Q: The target is a bacterial four helix bundle protein: MYHSFEDLDVWKKACRLATDTYTALKECRDYGLKDQMTRAAVSVASNIAEGAERDSKAEFARFMHIAKGSAAELRTQLYIATRLGVIPAPRAQELVEETKHIAAMLQNLTAKVHVKPKT

The starting antibody Fv, numbered sequentially along its heavy (H:) and light (L:) chains, is: VH: QVQLVQSGAEVKKPGSSVKVSCKASGGSFKRHLYSWVRQAPGQGLEYLGEVLPMFDLINYNKKFKGRVTITADKSTSTAYMELSSLRSEDTAVYYCARGLKQQKKKKKARDYWGQGTMVTVSS VL: DVVMTQSPLSLPVTLGQPASISCRSSQSLLLIPGLIPFNWFQQRPGQSPRRLIYKASNRNSGVPDRFSGSGSGTDFTLKISRVEAEDVGVYYCMQTVESPKTFGQGTKLEIK

Here is the predicted structure of the unmutated complex.
Amino acid sequence: MYHSFEDLDVWKKACRLATDTYTALKECRDYGLKDQMTRAAVSVASNIAEGAERDSKAEFARFMHIAKGSAAELRTQLYIATRLGVIPAPRAQELVEETKHIAAMLQNLTAKVHVKPKT
Amino acid sequence: QVQLVQSGAEVKKPGSSVKVSCKASGGSFKRHLYSWVRQAPGQGLEYLGEVLPMFDLINYNKKFKGRVTITADKSTSTAYMELSSLRSEDTAVYYCARGLKQQKKKKKARDYWGQGTMVTVSS
Amino acid sequence: DVVMTQSPLSLPVTLGQPASISCRSSQSLLLIPGLIPFNWFQQRPGQSPRRLIYKASNRNSGVPDRFSGSGSGTDFTLKISRVEAEDVGVYYCMQTVESPKTFGQGTKLEIK
Repeated sequence: MYHSFEDLDVWKKACRLATDTYTALKECRDYGLKDQMTRAAVSVASNIAEGAERDSKAEFARFMHIAKGSAAELRTQLYIATRLGVIPAPRAQELVEETKHIAAMLQNLTAKVHVKPKT
Repeated sequence: QVQLVQSGAEVKKPGSSVKVSCKASGGSFKRHLYSWVRQAPGQGLEYLGEVLPMFDLINYNKKFKGRVTITADKSTSTAYMELSSLRSEDTAVYYCARGLKQQKKKKKARDYWGQGTMVTVSS
Repeated sequence: DVVMTQSPLSLPVTLGQPASISCRSSQSLLLIPGLIPFNWFQQRPGQSPRRLIYKASNRNSGVPDRFSGSGSGTDFTLKISRVEAEDVGVYYCMQTVESPKTFGQGTKLEIK
């Protein structure tokens, strides 16, 4: 079994995003929102890793799209957490920018490996 | 078992291009990360970029963006690095390397390096 | 870019004595607990580099146990408990936490 995903820059950034999200929510008492946000953050890294374990370009691209969806979910939740005062706005904005950076990296990866059929 | 054999030394004029090959043996070519590192005479190591052939994932050191092209040919198990617009500062030994072998129980990690390719840029 | 700073840059050592090489990164290299993308390489005269240490402290295959790596965060150390003649060469640290991957300047180990 090949585990090259640990060398992928986007996976490393997703791991840092996940740990930073946990840290940012350490004092959060809205346990429902906290649970949703930490799950979304971990899902980014987990889906990148799972896609990299597949032996197919199509499956790799599929999991990168799922990971990008999780990044968008987390970004939305960060906006909500900011409006609710759960996370200080400067910190939340840093995490929002990181979700955008990761989403862009995932988009670039899927553009390279996915070839659409033509008629 | 794994062996990385690079193409031979090259002498180039400024402004031209060079393409260095790195042929991998031992199977599983497409599943490993292949990195390119250079070393100017008497100097340290400098990372150029890498390719993961399975997914055609290529990363470049942005210092060389626009001048370095890294590719892989899965059918011949060969990675390539092409450097364009050569300058005298590009005179170096160019190495390819395969990254750490994926974790298996009881086996320690191991990396593999090609023998190096001297590229000399002079008028 | 993450800057990797080695010291010393030149290390003359008496055969059989210990040697120590330091490497400092411009930012923390800790990714998650138990994962530090930090490496030590050795390049003997006229040879390709080879990895000695990965993940800050794990010896690569075929590396003698007189080599050890330690450190976390920004400060890392390679130690050789008893220098042998075959240890002559240049030692490089490298981080892979951030792109681009970056090396230290190298430390040339010589026998006095």

A: All structures and binding changes here are computed predictions, not lab measurements.

Q: H:Leu33 rests against target Asp7, and H:Met54 against target Asp55. Is H:L33R with H:M54L predicted to help or hurt?

A: It hurts, so the starting design remains the reference, the best so far. The variant has no reliable placement on the target, and neither edit can be blamed alone.

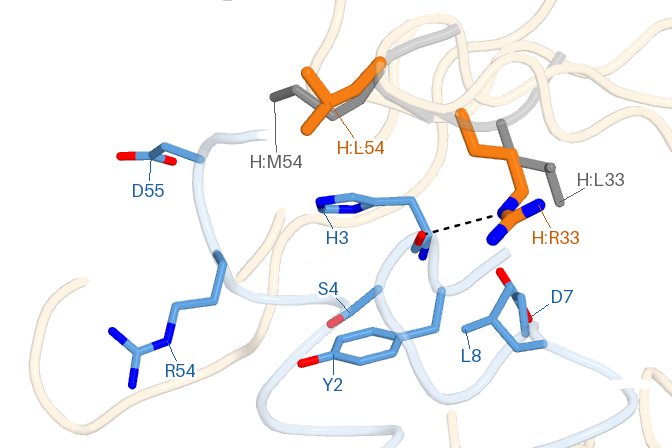
H:L33R and H:M54L near target Asp7 and Asp55, with old side chains gray, new ones orange and target residues blue. Each close-up shows one of several predicted models, with close polar atoms joined by dashes; some don't hold up in repeat predictions, and the text doesn't count them.

Q: H:Leu57 lies against target Phe60 and Leu109. True or false: relative to the reference, H:L57F is expected to favor binding.

A: False; it is expected to disfavor binding. The pose is uncertain, but a rigid ring may be too bulky for this hydrophobic patch.

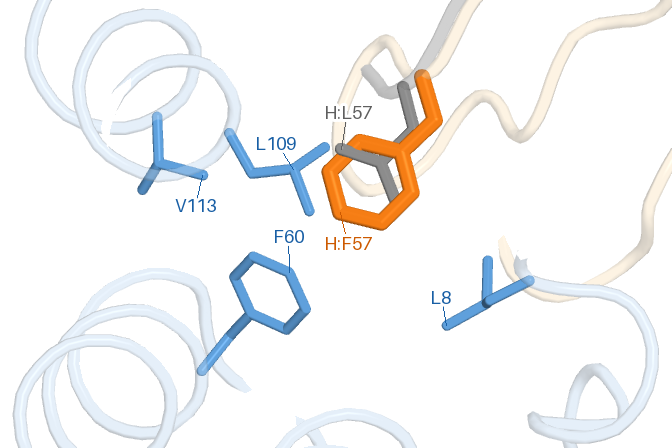
H:L57F beside target Leu8, Phe60 and Leu109.

Q: L:Val97 only grazes target Lys12 and Arg16. Does L:V97W strengthen predicted binding?

A: No, predicted binding gets weaker. No dependable pose emerges, though there may simply be too little room for tryptophan.

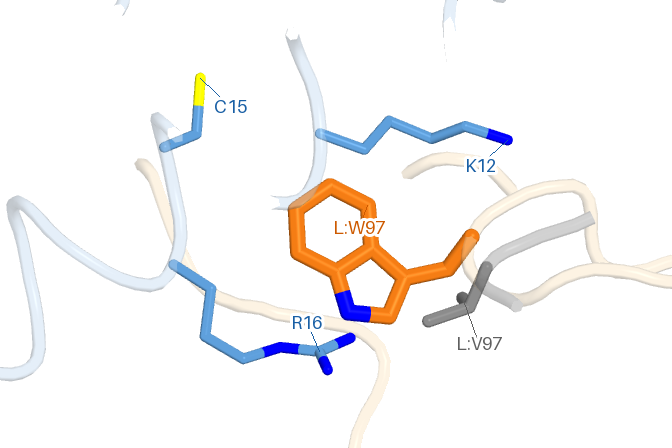
L:V97W near target Lys12, Cys15 and Arg16.

Q: H:Phe55 sits against target Ala52 and Phe60, and the L:Thr96 backbone hydrogen-bonds to target Lys12. Which way does modelled affinity move with H:F55Y and L:T96S?

A: Downward. The complex is too uncertain to interpret, and this pair alone cannot separate the two effects.

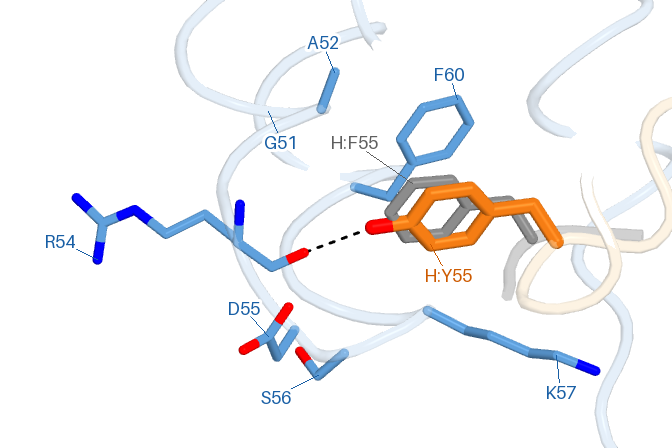
H:F55Y near target Ala52 and Phe60.

Q: H:Gln102 brushes target Met1 through Ser4, while L:Leu31 leans on target Lys12. Is H:Q102L with L:L31F predicted to help or hurt?

A: It hurts. Losing a polar amide or adding a bulky ring could be responsible, but there is no trustworthy pose to settle it.

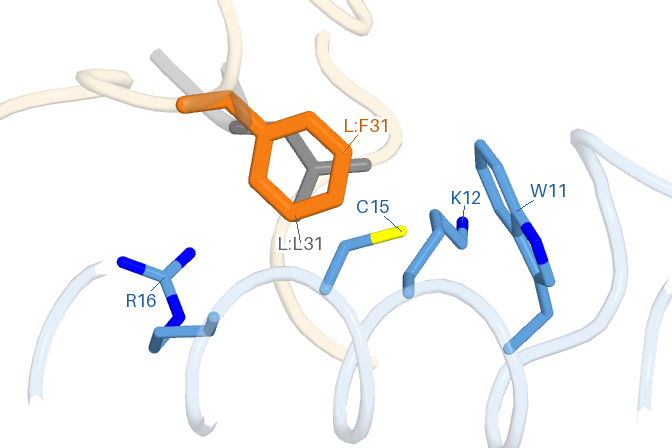
L:L31F beside target Trp11, Lys12 and Arg16.

Q: H:Leu52 has no consistent target contact. True or false: H:L52D is expected to favor binding.

A: False; it is expected to disfavor binding. The placement is unreliable, so contacts offer no explanation.

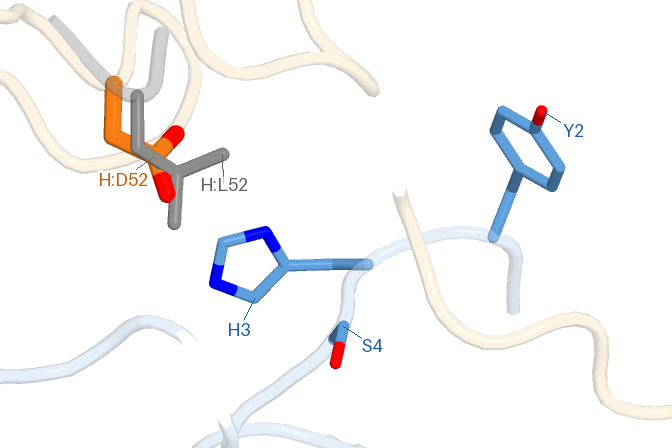
H:L52D near target Tyr2, His3 and Ser4.

Q: Back at H:Phe55, against target Ala52 and Phe60, does H:F55Y alone strengthen computed binding?

A: No, computed binding gets weaker even without L:T96S. The geometry is uncertain, but tyrosine's hydroxyl may be costly to bury in a nonpolar contact.

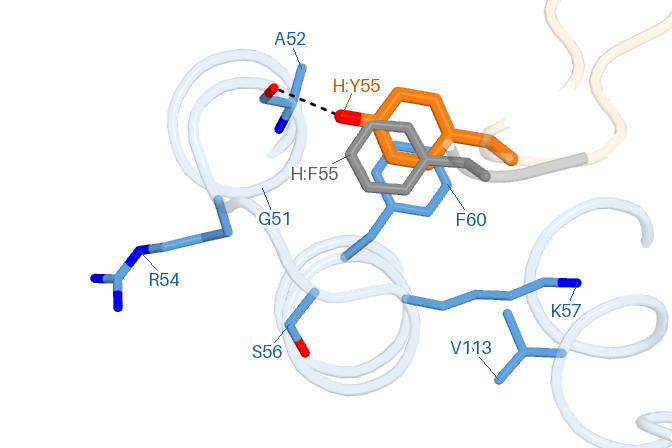
H:F55Y among target Gly51, Ala52 and Phe60.

Q: H:Leu57 meets target Phe60 and Leu109, and L:Ile32 meets target Thr19. Which way does predicted affinity move with H:L57I and L:I32L?

A: Upward, and this variant becomes the reference. H:Ile57 keeps the same partners, while L:Leu32 now rests on target Cys15. Different branching may improve the hydrophobic fit, though neither edit can be credited separately.

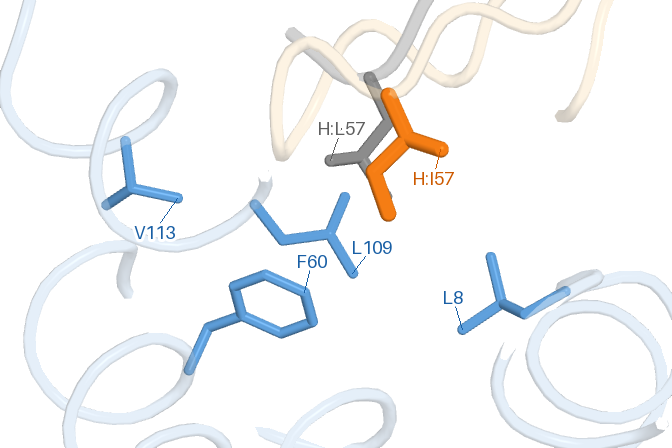
H:L57I beside target Phe60 and Leu109.

Q: L:Pro37 makes no lasting contact with the target. Is L:P37Y predicted to help or hurt?

A: It helps greatly and joins the reference. L:Tyr37 hydrogen-bonds to the backbone of target Glu6 and lies against target Lys12, probably anchoring the loop to that helix. An unfavorable approach of H:Glu50 to target Asp9 disappears, as does the salt bridge from L:Lys55 to target Glu6.

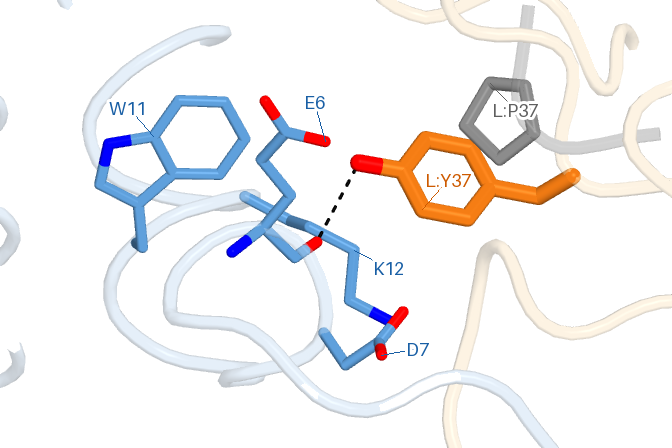
L:P37Y near target Glu6, Trp11 and Lys12.

Q: L:Leu31 now nestles among target Trp11, Lys12 and Arg16. True or false: L:L31E is expected to favor binding.

A: False; it is expected to disfavor binding strongly. L:Glu31 forms a salt bridge with target Arg16, but the leucine's packing is gone, and L:Leu32 loses target Cys15. A charge pair apparently cannot replace that nonpolar contact.

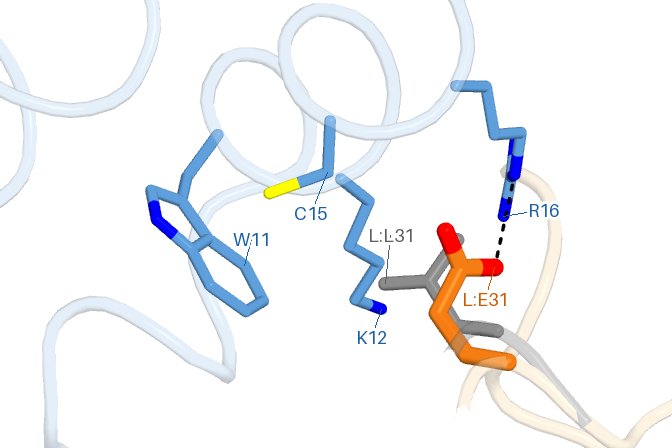
L:L31E among target Trp11, Lys12, Cys15 and Arg16.

Q: L:Glu98 just reaches target Arg16. Does L:E98D strengthen modelled binding?

A: No, modelled binding stays about the same, and the reference stands. L:Asp98 gains a salt bridge to that arginine, perhaps offset by the cost of drawing both charges out of water.

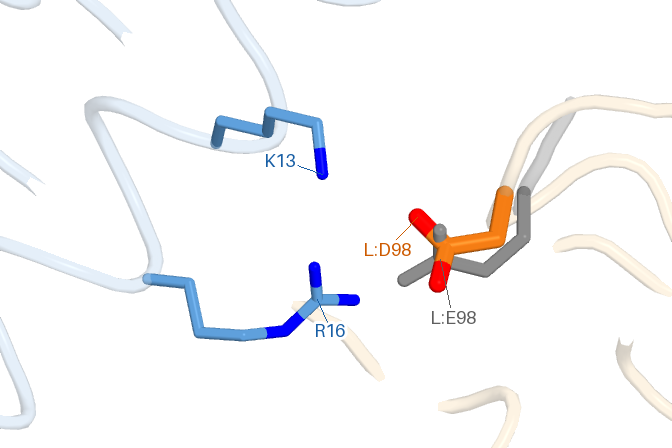
L:E98D near target Lys13 and Arg16.

Q: L:Tyr37 bonds to the target's Glu6 backbone and touches its Lys12. Which way does predicted affinity move with L:Y37H?

A: Sharply downward. L:His37 still touches Lys12 but loses the hydrogen bond, and the returning salt bridge from L:Lys55 to target Glu6 does not compensate. Tyrosine's reach and hydroxyl therefore seem central.

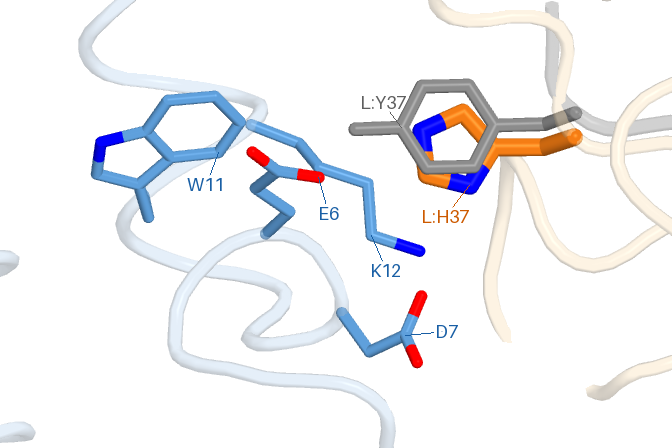
L:Y37H beside target Glu6 and Lys12.

Q: H:Arg31 forms a salt bridge with target Asp55. Is H:R31H predicted to help or hurt?

A: Neither, so arginine stays. H:His31 hydrogen-bonds to the same aspartate, which suggests that either polar contact serves.

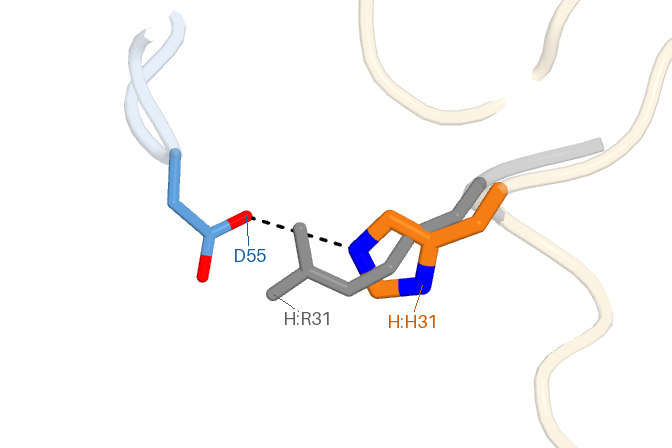
H:R31H beside target Asp55.

Q: L:Leu32 rests on target Cys15. True or false: L:L32A is expected to favor binding.

A: False; it is expected to disfavor binding. L:Ala32 keeps no consistent target contact, probably because a methyl group cannot span the gap.

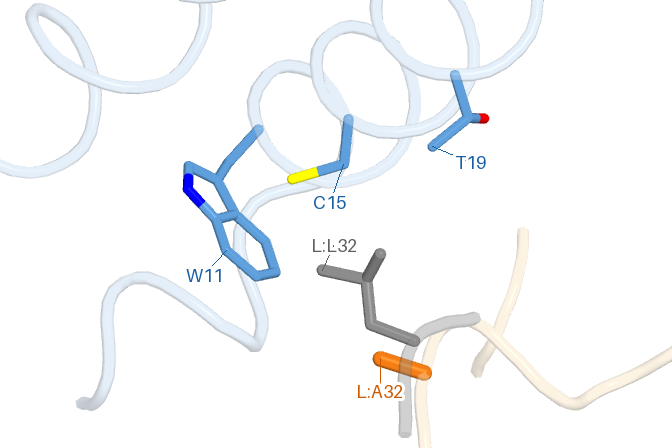
L:L32A near target Trp11, Cys15 and Thr19.

Q: H:Lys101 has no regular partner on the target. Does H:K101G strengthen computed binding?

A: Yes, it strengthens computed binding and enters the reference. H:Gly101 only skims target His3 and Asp7, but the pose shifts. H:Ser28 and H:Arg31 settle against target Tyr2, and H:Arg31 bonds to it backbone to backbone. Removing a long charged side chain, or allowing new backbone angles, may let the heavy chain seat better.

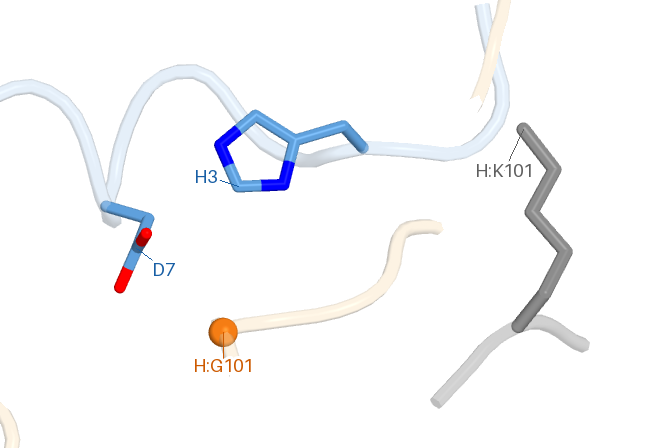
H:K101G near target His3 and Asp7, with the old binder laid onto the new pose.

Q: L:Leu32 still contacts target Cys15. Which way does modelled affinity move with L:L32G?

A: Far downward. L:Gly32 loses that contact, and hydrogen bonds vanish from the H:Arg31 and H:Lys104 backbones to target Tyr2, and between H:Gln102 and target Asp7. H:Lys74 also comes near the like-charged target Lys57. As with alanine, missing bulk is the likely cause, and extra flexibility may spread the disruption.

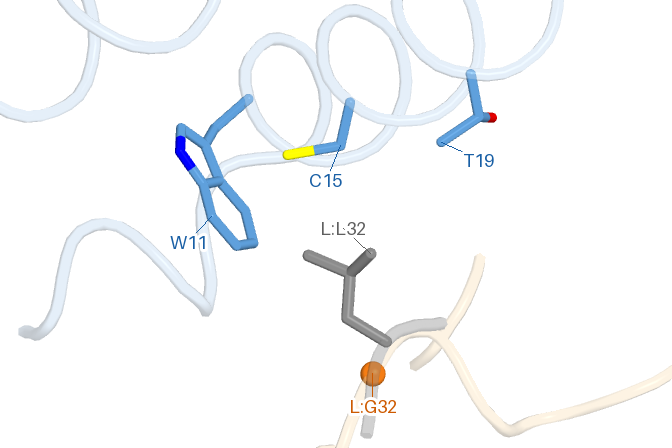
L:L32G near target Trp11, Cys15 and Thr19.

Q: Which design ranks best overall?

A: The one carrying H:L57I, H:K101G, L:I32L and L:P37Y, predicted to bind far better than the start: VH: QVQLVQSGAEVKKPGSSVKVSCKASGGSFKRHLYSWVRQAPGQGLEYLGEVLPMFDIINYNKKFKGRVTITADKSTSTAYMELSSLRSEDTAVYYCARGLGQQKKKKKARDYWGQGTMVTVSS VL: DVVMTQSPLSLPVTLGQPASISCRSSQSLLLLPGLIYFNWFQQRPGQSPRRLIYKASNRNSGVPDRFSGSGSGTDFTLKISRVEAEDVGVYYCMQTVESPKTFGQGTKLEIK

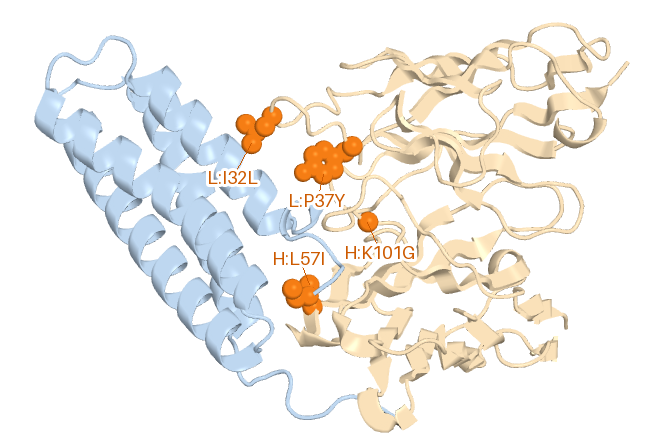
The final complex, with the target pale blue, the binder pale orange and side chains that differ from the start as orange spheres.

Q: What does this target want from a binder?

A: In the light chain, the predictions favor L:Tyr37, reaching the target's Glu6 backbone while lying against its Lys12. They also favor the aliphatic bulk of L:Leu31 and L:Leu32 over target Trp11, Lys12, Cys15 and Arg16.

In the heavy chain, they favor nonpolar H:Phe55 and H:Ile57 around target Phe60, although the isoleucine is only assessed alongside L:I32L. H:Gly101 appears to help other residues grip the target's N-terminus, where H:Arg31, H:Gln102 and H:Lys104 make backbone hydrogen bonds. Modelled salt bridges link H:Arg31, H:Asp56, H:Lys104 and L:Lys101 to target Asp55, Lys57, Glu53 and Asp7, respectively, with histidine an acceptable substitute for H:Arg31 before the pose shift.

The predictions disfavor aromatic rings at H:57 or L:97, a hydroxyl on H:Phe55, acidic residues at H:52 or L:31, and shorter side chains at L:32 or L:37. A new salt bridge to target Arg16 brings no predicted gain, and comes with a large loss when it replaces packing.